Shaping a nanobody against a DUF4279 protein

The target is a DUF4279 domain-containing protein from Pseudomonadaceae: MTSTVLVRLIVDTDSEKDMPATEVAAAVSRDFYHPEILDELIREVFNSALEKRYVAQISGLKKLKPEVGVSIRSDEGIRPSFHLSWETLCLISEAGAELDFDPYVF

The starting nanobody is: QVQLVESGGGLVQAGGSLRLSCAASGFTNGPYSVWWYRQAPGKEREWVAAIYLLAGAIWYADSVKGRFTISRDNAKNTVYLQMNSLKPEDTAVYYCNVVRALGGGDAENYWGQGTQVTVSA

Structure prediction before any mutation:
């Protein structure tokens, strides 16, 4: 019936243990999806993470790698398209983040 | 060699304004982000505002939203923090931090020496 989208900002927590650890600093979702909404959602997830005091993880002070995770659940077999503006690509790069894209088509 | 100079601090009465500058030199490549922090005596350093220069994305801490504005002059390699409606709780040493992400969780980090802001009641 409708597609949904979830955008997460995932950060390493960097434990002194031998196992790597990550956590979700922020997440935003919509019960609809079109490709142009990603720019808004990515900016929102950065804003939310900063409000939750993940400043060191996003600013590079702790040398931890952030990751932007985009998950789309597409109903009715429709293949979701994907679009990021130049400004959003700059944001991901300037934050030192990687992008993970998981389109789920049902 | 990368150098940062903060300026613009001083003594001002509550309700007043100051404009801080973070002037950068010696940067060779790449876009940088600029982060303002402050530290009051006996307190932990706290984040105030940030700008990602290429993205044009700007964020503020809740405690300063609506009162502080970050701006830049690319010709001078300078970022400004305009501080309006100052309150005694804004009293702190203000620092600019310039960051260039290198990928893989790595980054170059540069700090200024700080500039004192004192807001009297």

Residues are numbered sequentially along each chain, not by an antibody scheme. All structures here are computed, and each change in binding is a prediction rather than a measurement.

The site includes helical target residues from Arg43 to Ser59, a loop from Gly60 to Pro66, and a helical face bearing Cys90, Leu91, Glu94 and Ala95. The nanobody meets it with CDR1, CDR2, CDR3 and part of its framework. Each mutant is built on, and compared with, the best design so far, called the template.

What happens if we change the binder's tyrosine 52 to serine, in CDR2? Result: computed binding goes down sharply. Tyr52 rests against the target's Leu91, Glu94 and Ala95, whereas the mutant has no reliable pose. Serine is probably too small to cover that surface.

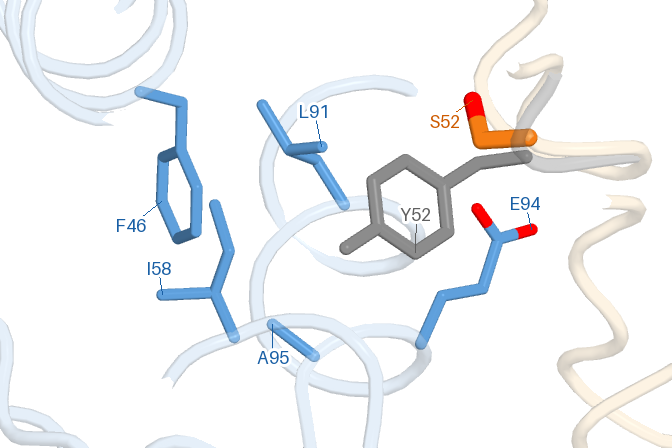
Tyrosine 52 to serine near the target's Leu91, Glu94 and Ala95, with the old side chain gray, the new one orange and target residues blue. The close-ups each come from a single predicted structure, whose polar contacts are dashed; the text follows the consensus of the predictions, so the two can differ.

What about alanine 55 to leucine, also in CDR2? Result: the mutant ranks far worse. Ala55 touches the target's Cys90 and Leu91, and its backbone hydrogen-bonds to Arg43 and Glu94. Leucine reaches Glu87 and keeps Leu91 and Glu94, but loses Cys90 and Arg43, suggesting that its bulk displaces the loop.

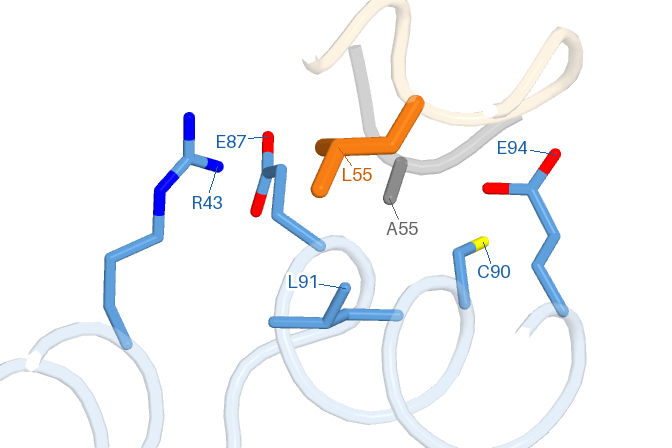
Alanine 55 to leucine, with the target's Arg43, Glu87, Cys90, Leu91 and Glu94.

How does tryptophan 35 to methionine fare in CDR1? Result: computed binding falls steeply. Trp35 lies across the target's Leu50, Val55, Ile58 and Ser59, and with methionine no dependable pose emerges. A flexible hydrophobic chain seems a poor substitute for a broad, rigid ring.

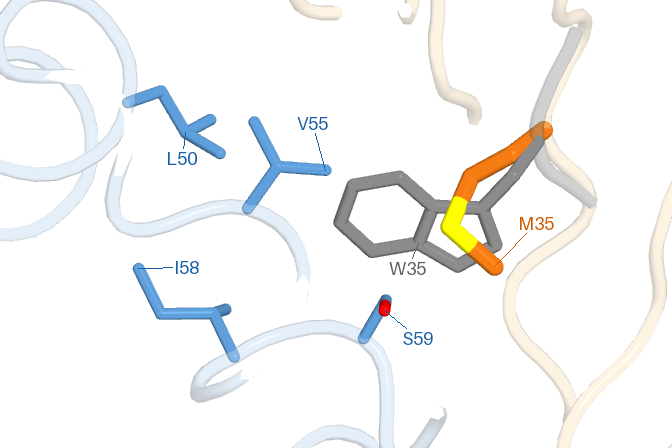
Tryptophan 35 to methionine, laid onto the template's pose beside the target's Leu50, Val55, Ile58 and Ser59.

Suppose we change leucine 54 to arginine, in CDR2? Result: this ranks much worse. Leu54 sits against the target's Cys90 and Glu94, with a backbone hydrogen bond to the latter. Despite that nearby acid, the arginine mutant cannot be placed with confidence. A long, charged side chain may not fit here.

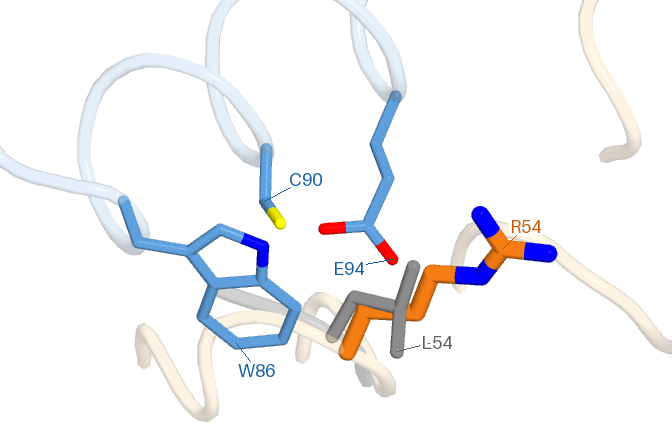
Leucine 54 to arginine, laid onto the template's pose near the target's Trp86, Cys90 and Glu94.

What if proline 31 to lysine, in CDR1, accompanies alanine 55 to leucine? Result: computed binding goes far down. Pro31 only grazes the target's Glu94, Ala55 nestles against Cys90 and Leu91, and the mutant's pose is uncertain. Since Leu55 does badly alone, we learn little about the lysine.

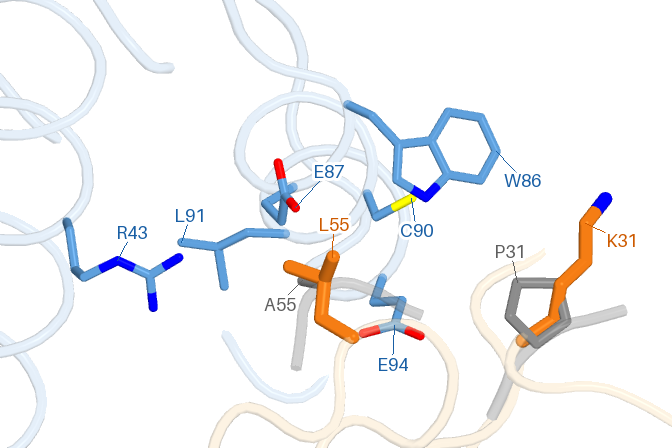
Proline 31 to lysine and alanine 55 to leucine, with target residues including Arg43, Cys90, Leu91 and Glu94.

What does leucine 53 to alanine do in CDR2? Result: the ranking is about the same. Position 53 bonds to the target's Glu94 through its backbone, which alanine does too. Elsewhere, the binder's Asn109 gains contact with Leu61 and its Asp106 loses a salt bridge to Lys63. We keep the starting template.

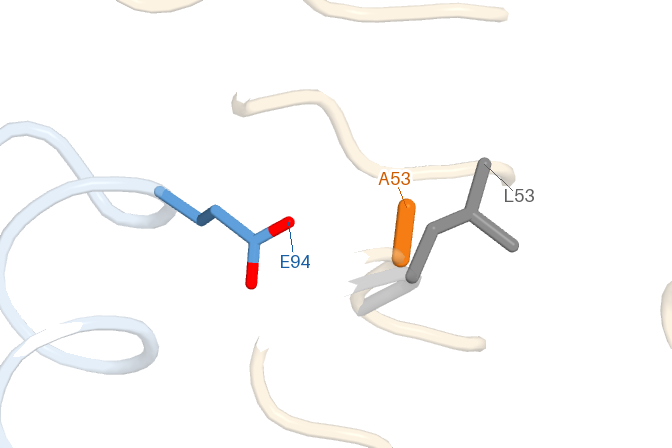
Leucine 53 to alanine beside the target's Glu94.

How about leucine 54 to lysine together with aspartate 106 to glutamine, in CDR3? Result: the pair ranks far worse. No trustworthy pose remains to replace Leu54's contacts with the target's Cys90 and Glu94, or Asp106's salt bridge to Lys63. The arginine mutant casts suspicion on the lysine, but neither substitution is tested alone.

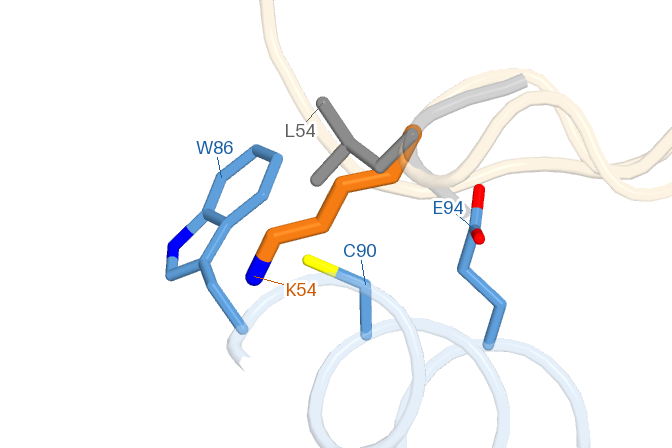
Leucine 54 to lysine, laid onto the template's pose near the target's Trp86, Cys90 and Glu94.

What follows from tyrosine 52 to phenylalanine with alanine 57 to methionine, both in CDR2? Result: computed binding goes up, and this becomes the template. Phe52 keeps the ring's contacts with the target's Leu91, Glu94 and Ala95. Where Ala57 hardly reached Arg43 and Leu91, methionine lies against both and against Glu87. The binder's Asp106 loses its salt bridge. This mutant alone cannot apportion the credit.

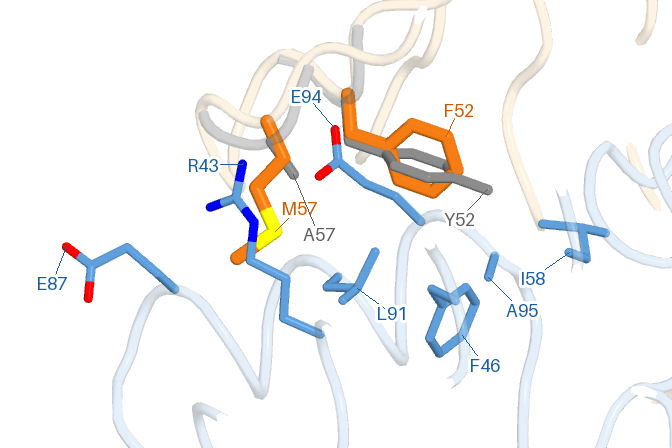
Tyrosine 52 to phenylalanine and alanine 57 to methionine, with target residues including Arg43, Glu87, Leu91, Glu94 and Ala95.

And if we return phenylalanine 52 to tyrosine, keeping Met57? Result: computed binding holds about level. The ring keeps its partners, the hydroxyl bonds to the backbone of the target's Ile58, and the binder's Val99 meets Gly60. Either ring serves, so the previous gain probably comes from Met57 filling unused space. Phe52 stays.

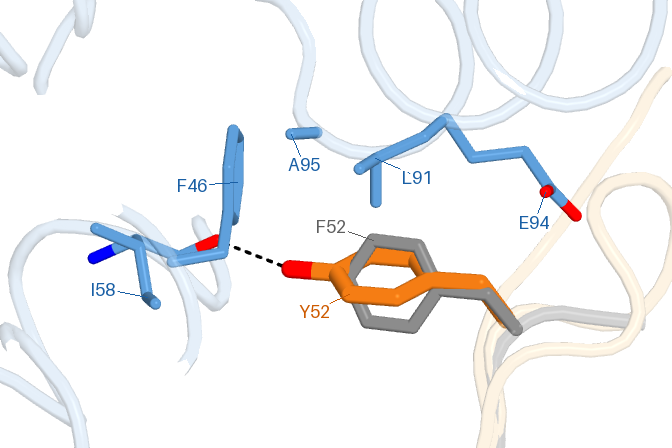
Phenylalanine 52 to tyrosine among the target's Phe46, Ile58, Leu91, Glu94 and Ala95.

What comes of asparagine 97 to glycine, in CDR3? Result: it ranks worse. Asn97 just brushes the target's Leu61 and glycine makes no lasting contact, while the binder's Val99 and Asn109 pick up Gly60 and Leu61. These contacts do not explain the drop; perhaps glycine loosens the base of the loop.

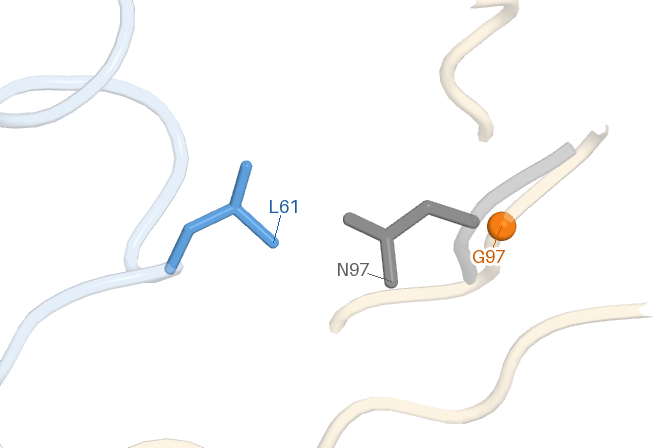
Asparagine 97 to glycine near the target's Leu61.

Now consider leucine 54 to threonine: what changes? Result: the ranking hardly moves. Threonine keeps the target's Cys90 and the backbone bond to Glu94, trading leucine's packing against that glutamate for a side-chain hydrogen bond. A compact polar residue thus appears acceptable where the long, positive ones do not. The template keeps leucine.

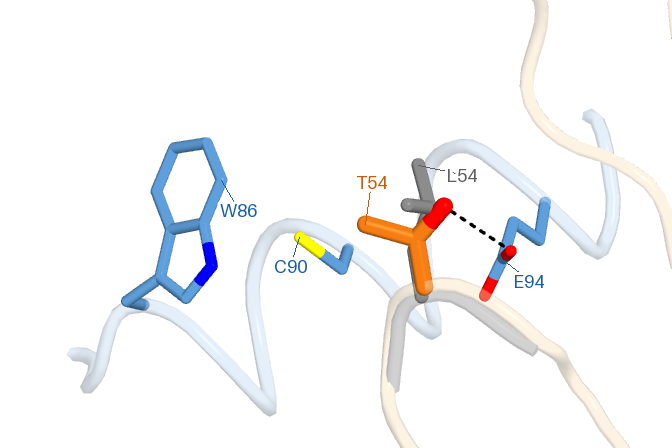
Leucine 54 to threonine with the target's Trp86, Cys90 and Glu94.

What is the effect of glycine 104 to glutamate, in CDR3? Result: computed binding is essentially unchanged. Glycine scarcely meets the target's Lys65. Glutamate forms a salt bridge with it but also approaches the target's Glu98, so attraction and repulsion may cancel.

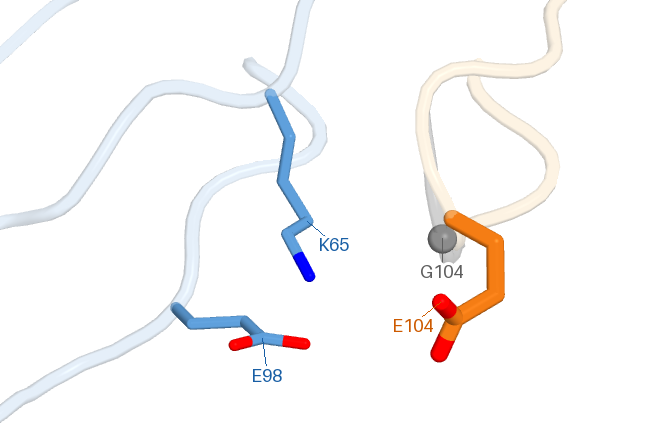
Glycine 104 to glutamate near the target's Lys65 and Glu98.

Where does tryptophan 35 to isoleucine leave us? Result: the design ranks far worse. Isoleucine holds none of tryptophan's contacts with the target's Leu50, Val55, Ile58 and Ser59. The surroundings shift too: the binder's Trp59 gains Val55, but its Tyr37 loses Val55 and its Trp47 loses Leu50. As with methionine, hydrophobicity without the large ring seems insufficient.

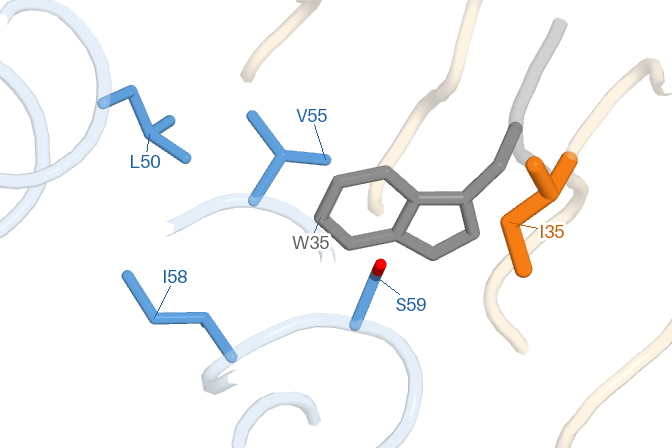
Tryptophan 35 to isoleucine beside the target's Leu50, Val55, Ile58 and Ser59.

What about alanine 101 to serine, in CDR3? Result: it ranks level with the template. Alanine skims the target's Ser93, Glu94 and Gly96, and serine hydrogen-bonds to the backbone of Glu94 and Gly96. Such bonds may only repay the cost of displacing water.

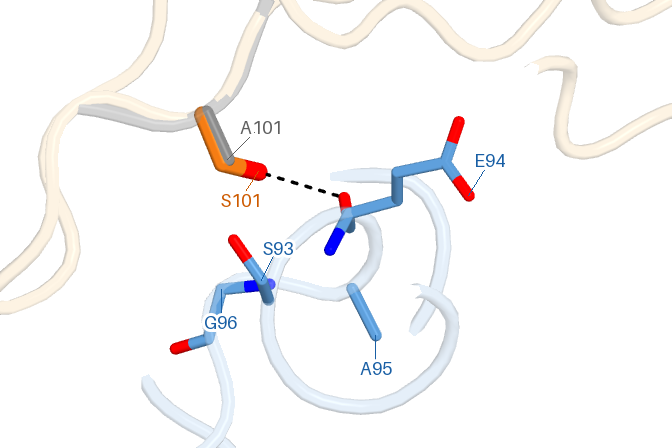
Alanine 101 to serine near the target's Ser93, Glu94, Ala95 and Gly96.

And alanine 101 to arginine? Result: computed binding goes up, giving a new template. Far outreaching alanine, arginine hydrogen-bonds to the backbone of the target's Ile58, Leu64 and Ala95 and lies along Gly60, Ala95 and Gly96. Its guanidinium group suits backbone carbonyls, and probably ties the target's loop and helix end to CDR3. The binder's Ala107 and Asn109 also engage Gly60 and its Asp106 regains Lys63, though Tyr37 loses Val55 and Met57 loses Glu87.

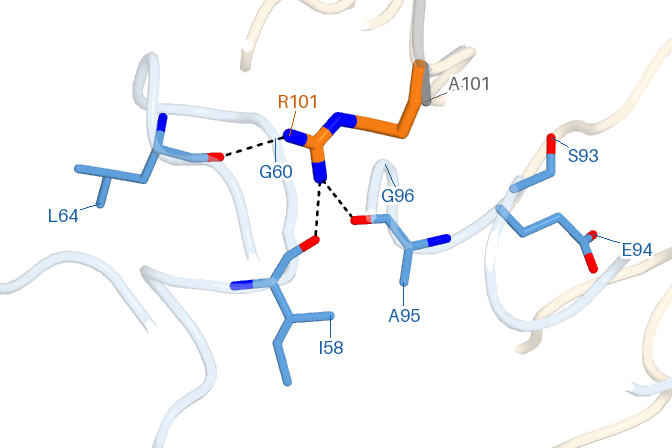
Alanine 101 to arginine with target residues including Ile58, Gly60, Leu64, Ala95 and Gly96.

What happens with phenylalanine 52 to glycine? Result: computed binding drops heavily. The ring's packing against the target's Leu91, Glu94 and Ala95 dwindles to a faint touch on Glu94. Nearby, the binder's Leu54 exchanges Glu94 for Trp86, and its Ala55 loses Cys90. Together with serine, this suggests the ring both covers the helix and positions CDR2.

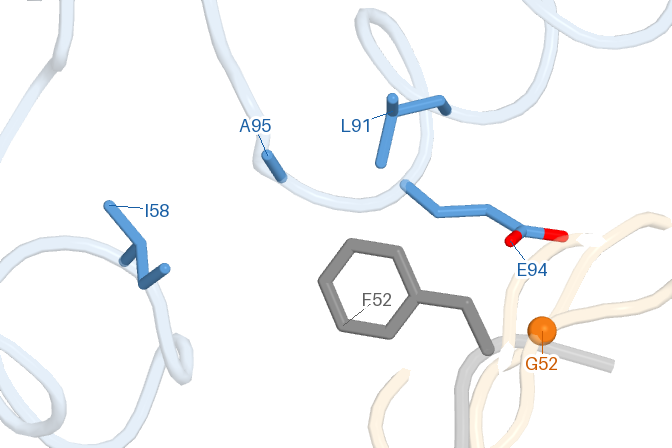
Phenylalanine 52 to glycine with the target's Ile58, Leu91, Glu94 and Ala95.

How does arginine 101 to tyrosine compare? Result: it ranks much worse. Arginine's backbone bonds vanish, and tyrosine rests only on the target's Gly96, while the binder's Pro31 settles against Ser93 and Glu94. Size alone apparently cannot replace arginine's reach and hydrogen-bond donors.

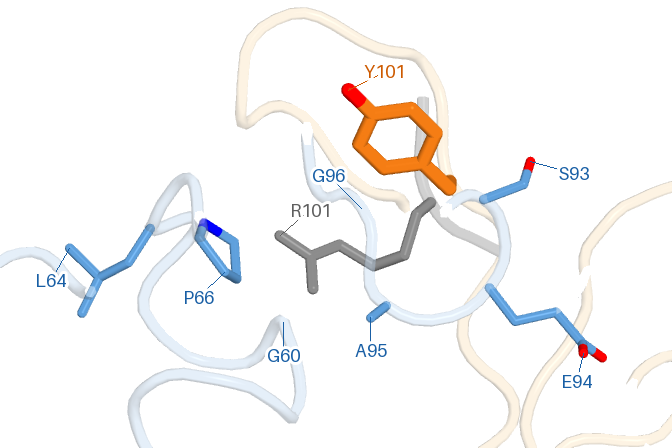
Arginine 101 to tyrosine with target residues including Gly60, Leu64, Ala95 and Gly96.

What if we change aspartate 106 to threonine? Result: computed binding stays much the same. Threonine still touches the target's Lys63 but cannot form a salt bridge, and the binder's Gly105 gains a backbone bond with Leu64. The charge pair looks dispensable, though the template retains it.

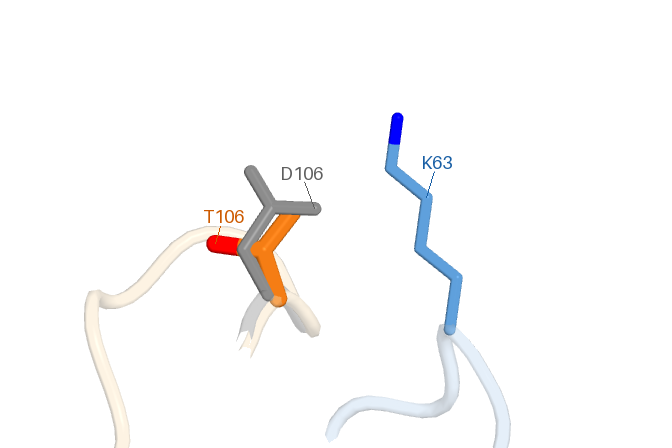
Aspartate 106 to threonine beside the target's Lys63.

What does tryptophan 59 to tyrosine bring to CDR2? Result: the mutant ranks better and becomes the template. By now Trp59 hydrogen-bonds to the target's Asn47 and leans on Leu50. Tyrosine instead bonds to the backbone of Arg43 and lies against Arg43, Phe46, Asn47 and Leu50, so the slimmer ring seems to fit this helix more closely. The binder's Tyr37 and Met57 recover Val55 and Glu87, although its Asp62 comes near the like-charged Glu51.

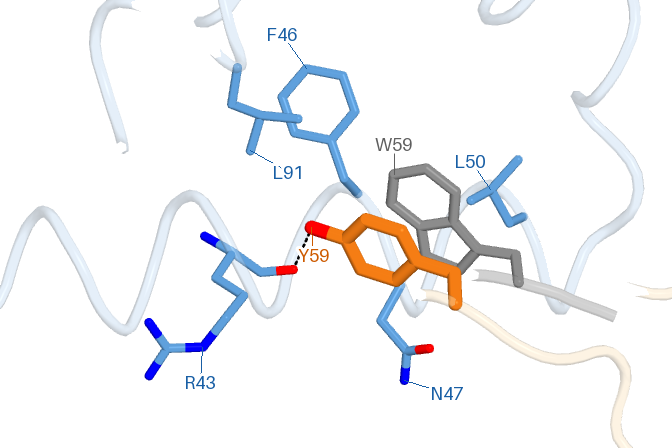
Tryptophan 59 to tyrosine with the target's Arg43, Phe46, Asn47, Leu50 and Leu91.

This design, carrying Phe52, Met57, Tyr59 and Arg101, is the best overall. It ranks far better than the start and has a confidently predicted interface: QVQLVESGGGLVQAGGSLRLSCAASGFTNGPYSVWWYRQAPGKEREWVAAIFLLAGMIYYADSVKGRFTISRDNAKNTVYLQMNSLKPEDTAVYYCNVVRRLGGGDAENYWGQGTQVTVSA

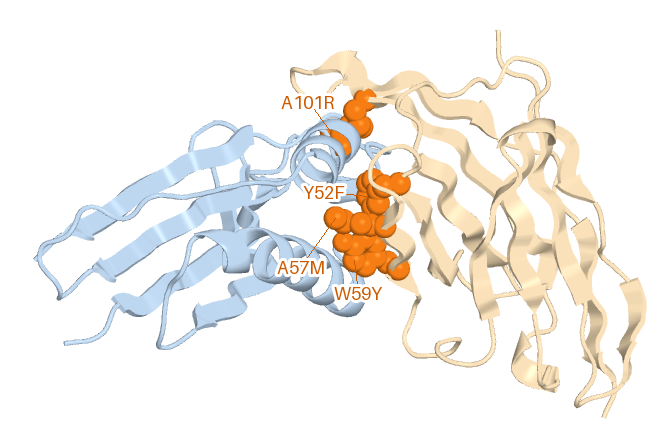
The final complex, with the target pale blue, the binder pale orange and side chains that differ from the start as orange spheres.

So what does this target want? The predictions favor aromatic rings on its hydrophobic helical faces: tryptophan at binder position 35 over the target's Leu50, Val55 and Ile58, phenylalanine or tyrosine at 52 over Leu91 and Ala95, and tyrosine at 59 along the helix from Arg43 to Leu50. They favor methionine at 57 reaching Arg43, Glu87 and Leu91, and arginine at 101 bonding to the target's backbone. The binder's backbone from 53 to 55 should stay against Glu94, with leucine or threonine at 54 and alanine at 55.

They argue against removing the rings at 35 or 52, long positive side chains at 54, leucine at 55, glycine at 97 and tyrosine at 101. Salt bridges from 104 and 106 to the target's loop lysines make little predicted difference.